Mutating a minibinder against a HIT domain-containing protein

The surface this binder covers mixes exposed nonpolar side chains with charged and polar ones. It runs from a short helix near the target's N-terminus through the loop that follows, and on to neighboring loops and strands. The target is a HIT domain-containing protein from the Patescibacteria group, and the binder is a helical minibinder of 87 residues.

Target sequence: MLDCLFCKIVAGEIPNYTVYEDENVLAFLDIHPCSKGHTVVVPKKHFGNLWDMSVEEFQILTSGLRVAAEQVRAKISPDGMNIGINNEKAAGQAVGHVHWHIIPRWNDDGGTSMHGIVRNGAEVDVKETAKLFI

Starting binder sequence: SEDDEFYDRLKELSKEDLMKAKEEMIKFFKKKIKKLKNSKDEKEQVKAEFAKMFLEQAKKLKTDKEVEKFVNSVLLMAFVMNYMPHI

The two are predicted to dock like this:
Amino acid sequence: MLDCLFCKIVAGEIPNYTVYEDENVLAFLDIHPCSKGHTVVVPKKHFGNLWDMSVEEFQILTSGLRVAAEQVRAKISPDGMNIGINNEKAAGQAVGHVHWHIIPRWNDDGGTSMHGIVRNGAEVDVKETAKLFI
Amino acid sequence: SEDDEFYDRLKELSKEDLMKAKEEMIKFFKKKIKKLKNSKDEKEQVKAEFAKMFLEQAKKLKTDKEVEKFVNSVLLMAFVMNYMPHI
Repeated sequence: MLDCLFCKIVAGEIPNYTVYEDENVLAFLDIHPCSKGHTVVVPKKHFGNLWDMSVEEFQILTSGLRVAAEQVRAKISPDGMNIGINNEKAAGQAVGHVHWHIIPRWNDDGGTSMHGIVRNGAEVDVKETAKLFI
Repeated sequence: SEDDEFYDRLKELSKEDLMKAKEEMIKFFKKKIKKLKNSKDEKEQVKAEFAKMFLEQAKKLKTDKEVEKFVNSVLLMAFVMNYMPHI
């Protein structure tokens, strides 16, 4: 897309610190990192969010993600990783081009897990919620 | 800030005279590189590296259309670097 940050990065119009690249996927360092080696993984083709991708397109993206995560693991040597997507505005998606985050973690780094993203669970009746998926 | 004033001027100049916008960007990047080349601040060193890369791209621009696209790239990256705490 002409005004998309990640499309411009993919096209070489905006510089990046590349972690991994193939025909379909580009992974580059986040310049406002949460931790050393914080990496963003994008499809080269523009999709606004997860719902704009076919199953096959998502499979291609996640295959590249796996390789990129392997590179980060090898070069950064973290104790663990958080790997995920902020999908849609309510989840904090700031760039309208689907992207994965790889966030390296270390023991006692002061961070939290994915259960720390939002804390409204006390009001949830899981058994009632489950009925919606029958 | 001095950078914010440049970016505001760049927006206006790109509407009026794209070749002048190109010239002003080249001057700005050269000044930025010179100012920051000896900085001990890691964030300023990253800004200097991006300025170097943008300078080399700017020197290759030949048409108004190319300059317009490049201005958009510069403004977007400036926004990300200065105002977008996460992506």

The binder meets the target with its third and fourth helices and its C-terminal tail. All structures here are computed, and each change in binding is a model's estimate rather than a measurement. Mutations are always in the binder, and each mutant is made from and compared with the working design, meaning the best design so far.

Q: Ser73, in helix 4, hydrogen bonds to the target's Lys8 and rests against its Ile14. Does Ser73Val affect how the binder is predicted to bind?

A: It seems to: predicted binding weakens greatly. The model cannot place the mutant reliably, so there are no new contacts to inspect. Valine lacks serine's hydroxyl and adds a branch, so the lost hydrogen bond, crowding or both may be responsible.

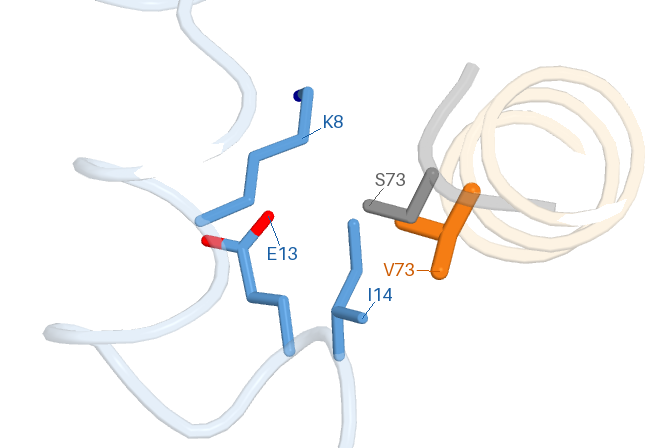
Ser73Val is shown with the old side chain in gray, the new one in orange, and the target's Lys8, Glu13 and Ile14 in blue. In every panel, a dashed line is a polar contact in that particular model; the text follows the consensus of the predictions, so the two can differ.

Q: Met84, in the tail, touches the target's Ala94 and makes a backbone hydrogen bond with its His32. Would Met84Ile be expected to bind less well than the working design?

A: Yes, it is predicted to bind less well. No trustworthy arrangement of the complex emerges. Isoleucine branches close to the backbone and may fit less easily than flexible methionine.

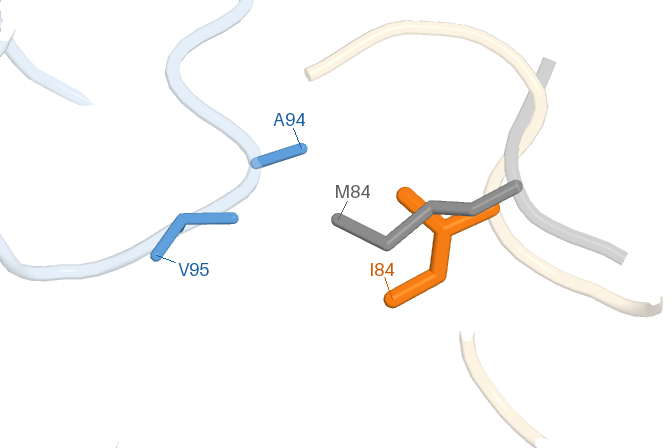
Met84Ile is shown with the target's Ala94 and Val95.

Q: Val80, in helix 4, lies against the target's Leu5. What is the verdict on Val80Leu: tighter, looser or the same predicted binding?

A: Looser, by the model's estimate, and the binder's placement becomes uncertain. Both side chains are nonpolar, which suggests that leucine's extra length or different shape is the trouble.

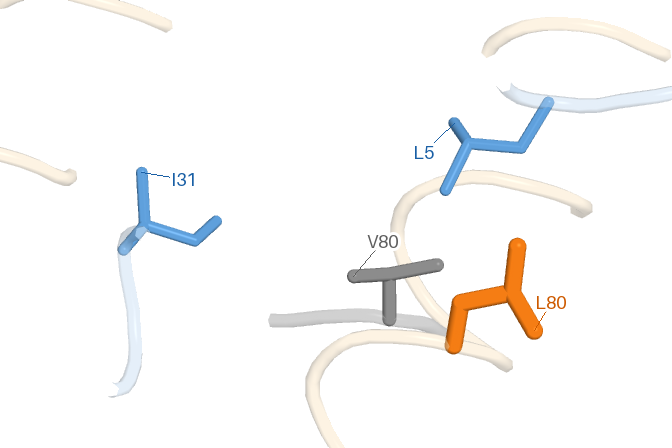
Val80Leu appears beside the target's Leu5 and Ile31.

Q: Ile87, the binder's last residue, nestles among the target's Phe6, Asp30, Val40 and Val95 and has a backbone hydrogen bond with its His99. Does Ile87Arg affect modelled binding?

A: Apparently so: modelled binding weakens. The mutant has no dependable position on the target. A plausible reason is the cost of burying a charged group in a largely nonpolar pocket, even with Asp30 nearby.

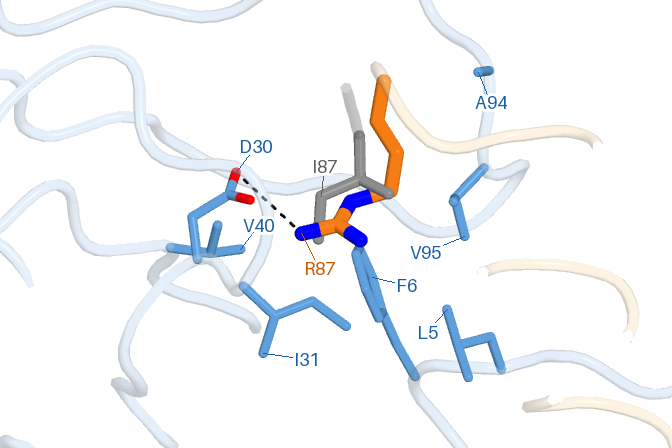
Ile87Arg is drawn among the target's Leu5, Phe6, Asp30, Ile31, Val40, Ala94 and Val95.

Q: Ile87Val shortens the side chain in that same pocket by one carbon. Would this mutant be expected to bind less well than the working design?

A: No, it is predicted to bind about as well. Valine keeps the contacts with the target's Phe6 and Val95 and the backbone bond with His99, but gives up Asp30 and Val40. What remains seems sufficient. With no clear gain, the working design keeps Ile87.

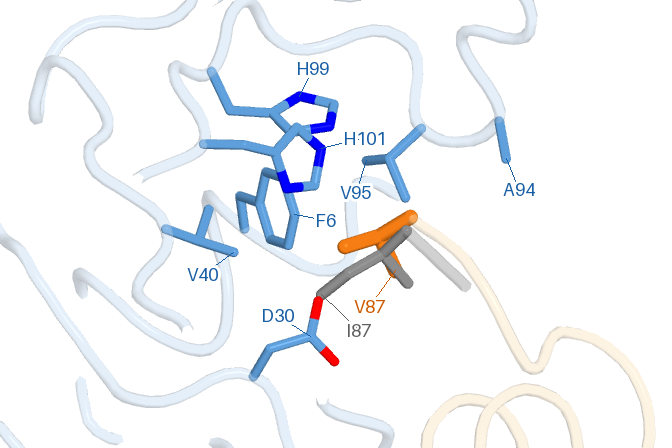
Ile87Val is shown with the target's Phe6, Asp30, Val40, Ala94, Val95, His99 and His101.

Q: Ser73Ile replaces the serine that bonds to the target's Lys8 and touches its Ile14. Is predicted binding tighter, looser or the same?

A: Looser in the prediction, with no reliable picture of the complex. Like valine, isoleucine is branched and has no hydroxyl, so both results suggest that this position suits a small hydrogen-bonding residue.

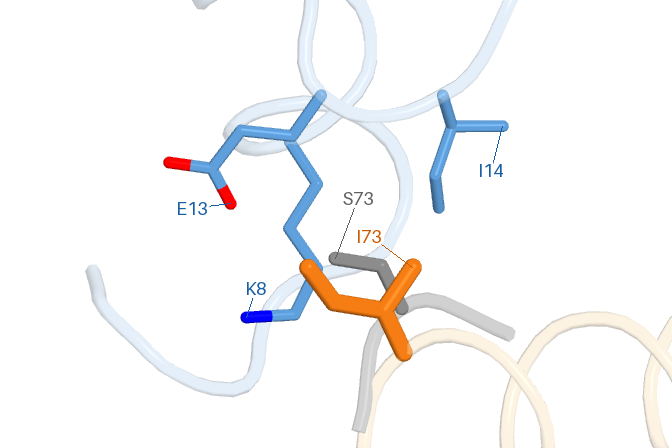
Ser73Ile appears with the target's Lys8, Glu13 and Ile14.

Q: Ile87Tyr puts an aromatic ring where isoleucine meets the target's Phe6, Asp30, Val40 and Val95. Does it affect predicted binding?

A: It seems to: predicted binding improves, and Tyr87 enters the working design. Tyrosine keeps those contacts and the backbone bond with His99. It also presses against the target's Leu5 and His99 and forms backbone-to-backbone hydrogen bonds with Ala94 and Val95. The ring probably fills the pocket more fully without bringing in a charge.

Other contacts shift too. The binder's Leu76 reaches the target's Ile14, its Met84 moves from Ala94 to Val95, and its Met81 loses a backbone hydrogen bond with the target's His32.

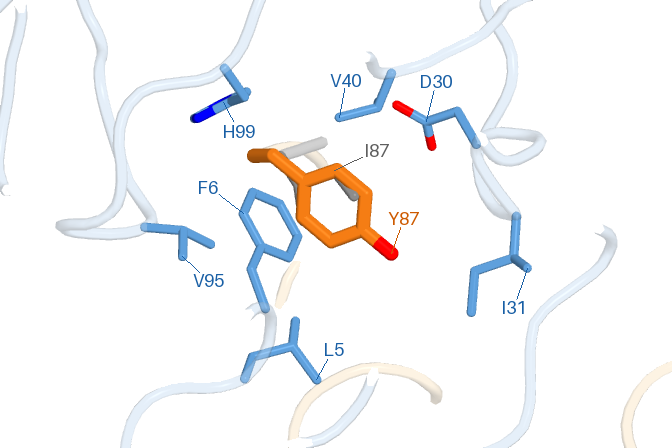
Ile87Tyr is drawn among the target's Leu5, Phe6, Asp30, Ile31, Val40, Val95 and His99.

Q: Met81, in helix 4, now only grazes the target's Ile31 and His32. Would Met81His be expected to bind less well than the working design?

A: Yes, less well in the model. Histidine does settle against Ile31, so the contacts do not explain the decline. Perhaps a polar ring suits this neighbor less than methionine does.

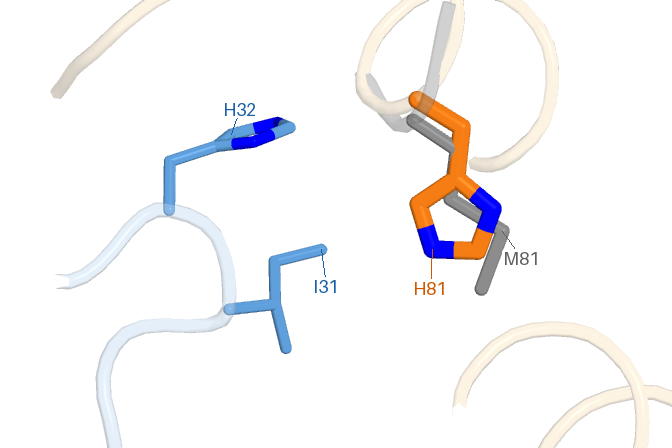
Met81His is shown beside the target's Ile31 and His32.

Q: Gln57, in helix 3, makes only faint contact with the target's Gly12 and Glu13. What is the verdict on Gln57Met: tighter, looser or the same predicted binding?

A: Tighter, the model predicts, and Met57 is carried forward with Tyr87. Methionine lies against the target's Glu13 and Pro15, while the binder's Phe50 gains a contact with the target's Ile31. A flexible nonpolar chain probably covers this loop better than a polar amide does.

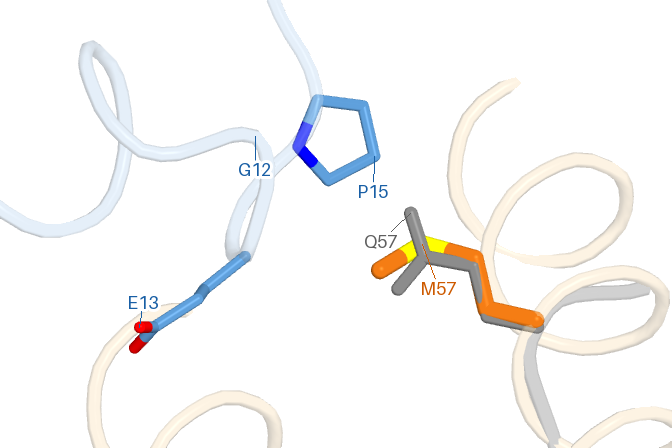
Gln57Met appears with the target's Gly12, Glu13 and Pro15.

Q: Met53, in helix 3, rests on the target's Pro15. Does Met53Lys affect computed binding?

A: It appears to: computed binding improves, and Lys53 joins the working design. Lysine still rests on Pro15, and the binder's Phe50 loses its contact with the target's Ile31, so the contacts offer no clear explanation. Lysine's carbon chain may stand in for methionine while its charged tip is comfortable in water.

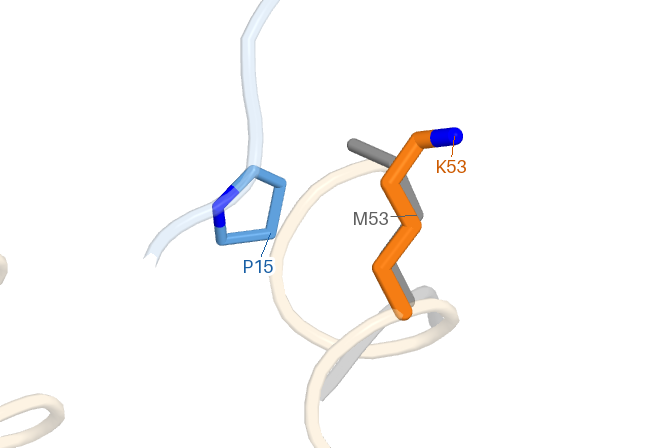
Met53Lys is shown with the target's Pro15.

Q: Pro85, in the tail, just brushes the target's His32. Would Pro85Val be expected to bind less well than the working design?

A: Yes, weaker binding is predicted. Valine brushes His32 just as lightly, and the binder's Glu49 gains a contact with the target's Tyr17. Neither accounts for the loss. Proline's rigid backbone may help aim the tail toward its pocket.

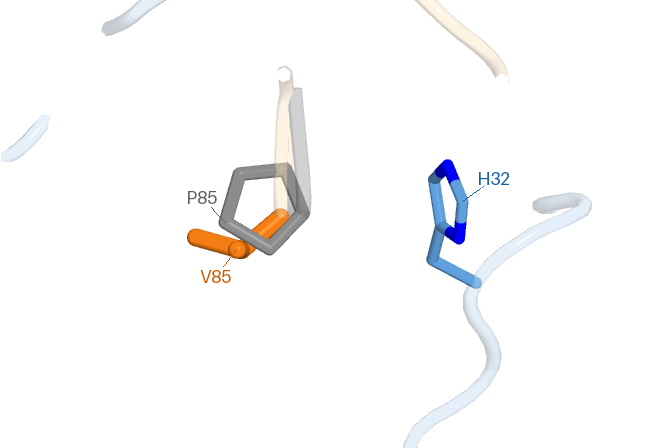
Pro85Val is drawn beside the target's His32.

Q: Leu76, in helix 4, sits among the target's Asp3, Leu5, Lys8 and Ile14. Is predicted binding tighter, looser or the same with Leu76Phe?

A: Much looser, according to the model. Phenylalanine keeps Asp3, Leu5 and Lys8 and adds the target's Cys4, but loses Ile14. The hydrogen bond from the binder's Ser73 to the target's Lys8 also disappears. The larger ring probably disturbs the fit of helix 4, at the expense of a neighbor's interaction.

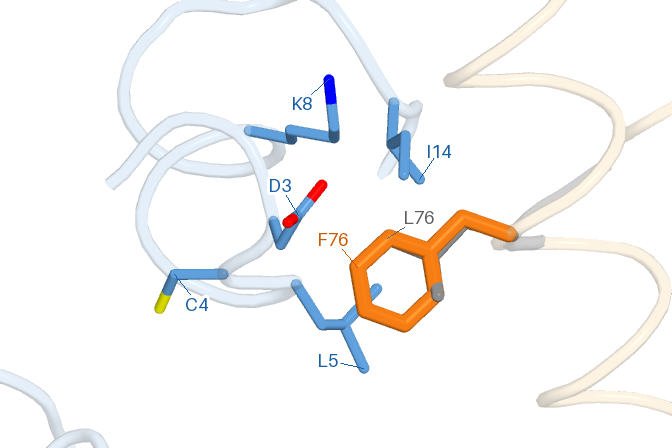
Leu76Phe is shown among the target's Asp3, Cys4, Leu5, Lys8 and Ile14.

Q: Val46, in helix 3, scarcely reaches the target's Tyr17. Does Val46Ala affect predicted binding?

A: It seems to: predicted binding weakens sharply. Alanine has the same marginal contact with Tyr17, leaving the drop unexplained. Valine's bulk might help hold this part of the binder in position.

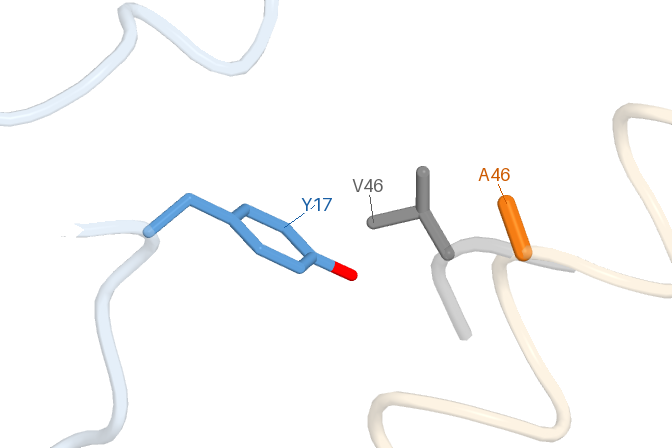
Val46Ala appears beside the target's Tyr17.

Q: Val46Glu puts a longer, acidic side chain at that same light contact with the target's Tyr17. Would this mutant be expected to bind less well than the working design?

A: Yes, far less well in the prediction. Glu46 gains a backbone hydrogen bond with Tyr17, and the binder's Lys53 now touches that tyrosine too, so the new contacts do not explain the result. Taken with alanine, it suggests that valine's size and nonpolar character both matter.

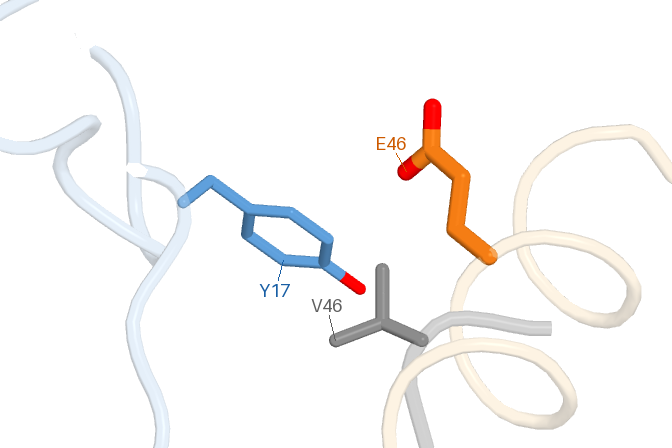
Val46Glu is drawn with the target's Tyr17.

Q: Phe54, in helix 3, lies against the target's Pro15. What is the verdict on Phe54Val: tighter, looser or the same predicted binding?

A: Far looser, as computed, and the model finds no convincing placement for the binder. Aromatic rings often pair well with proline, and valine is probably too short to do the same job. The ring may also support the binder's own fold.

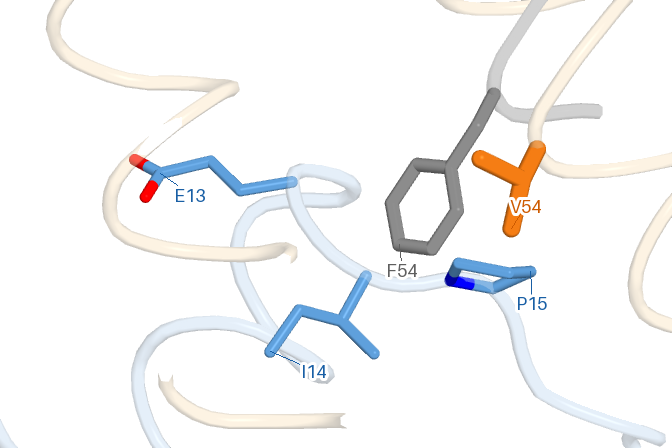
Phe54Val is shown with the target's Glu13, Ile14 and Pro15.

Q: In the working design, the tail's Met84 leans on the target's Val95. Does Met84Gln affect modelled binding?

A: Apparently so: modelled binding weakens. Gln84 makes a backbone hydrogen bond with the target's His32 but gives up Val95. Since isoleucine also fares worse here, the position seems to suit a side chain that is both nonpolar and unbranched.

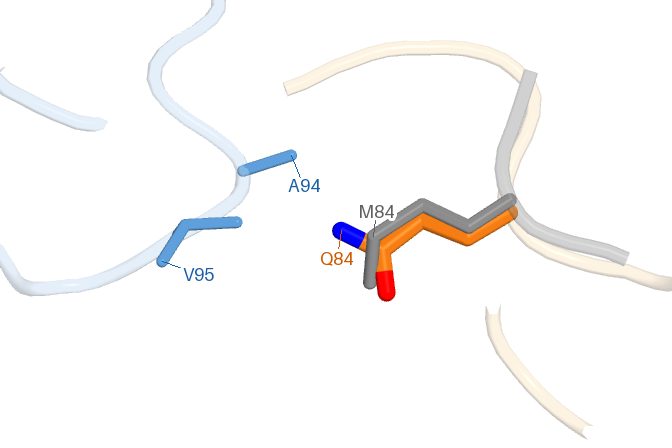
Met84Gln appears with the target's Ala94 and Val95.

Q: Glu49, in helix 3, has only a glancing contact with the target's Tyr17. Would Glu49Pro be expected to bind less well than the working design?

A: Yes, it is predicted to bind much less well. Proline keeps the glancing contact, and the binder's Met84 regains one with the target's Ala94, so the contacts reveal no cause. Proline lacks the backbone amide hydrogen that a helix relies on, and probably distorts helix 3.

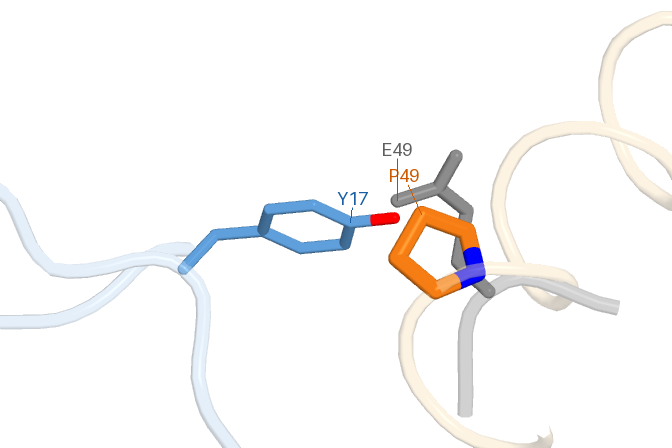
Glu49Pro is shown beside the target's Tyr17.

The best design overall is Met53Lys/Gln57Met/Ile87Tyr. It is predicted to bind far better than the starting design, and its interface is modelled with confidence.

Final binder sequence: SEDDEFYDRLKELSKEDLMKAKEEMIKFFKKKIKKLKNSKDEKEQVKAEFAKKFLEMAKKLKTDKEVEKFVNSVLLMAFVMNYMPHY

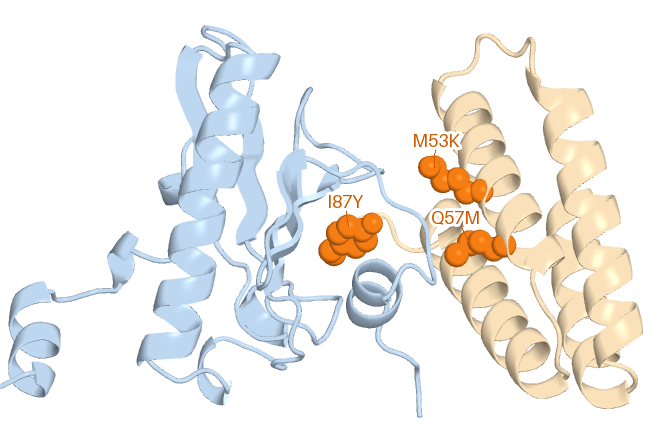
The whole final complex is shown with the target in pale blue, the binder in pale orange, and the side chains changed by Met53Lys/Gln57Met/Ile87Tyr as orange spheres.

The predictions favor a binder that engages three neighboring areas of this target. In the pocket around the target's Phe6, Val40, Val95 and His99, they favor tyrosine at binder position 87 over smaller aliphatic residues, with flexible, nonpolar Met84 and rigid Pro85 leading up to it. Against the target's Leu5, Lys8 and Ile14, they favor closely sized side chains on helix 4: small, hydrogen-bonding Ser73 and aliphatic Leu76 and Val80. On that helix, Met77 also touches the target's Ile14 and Lys69 forms a salt bridge with its Glu13, though neither is tested by mutation.

Along the target's loop from Glu13 to Tyr17, the predictions favor aromatic Phe54, nonpolar Met57 and long, charged Lys53 on the binder's helix 3, alongside the untested Phe50 and with Val46 kept at the edge. They argue against arginine in the tail's pocket, bulkier residues at 73, 76 or 80, histidine at 81, isoleucine or glutamine at 84, smaller residues at 46 or 54, an acid at 46, and proline at 49. They also counsel care with positions that scarcely reach the target, since changes there can cost a great deal of predicted binding.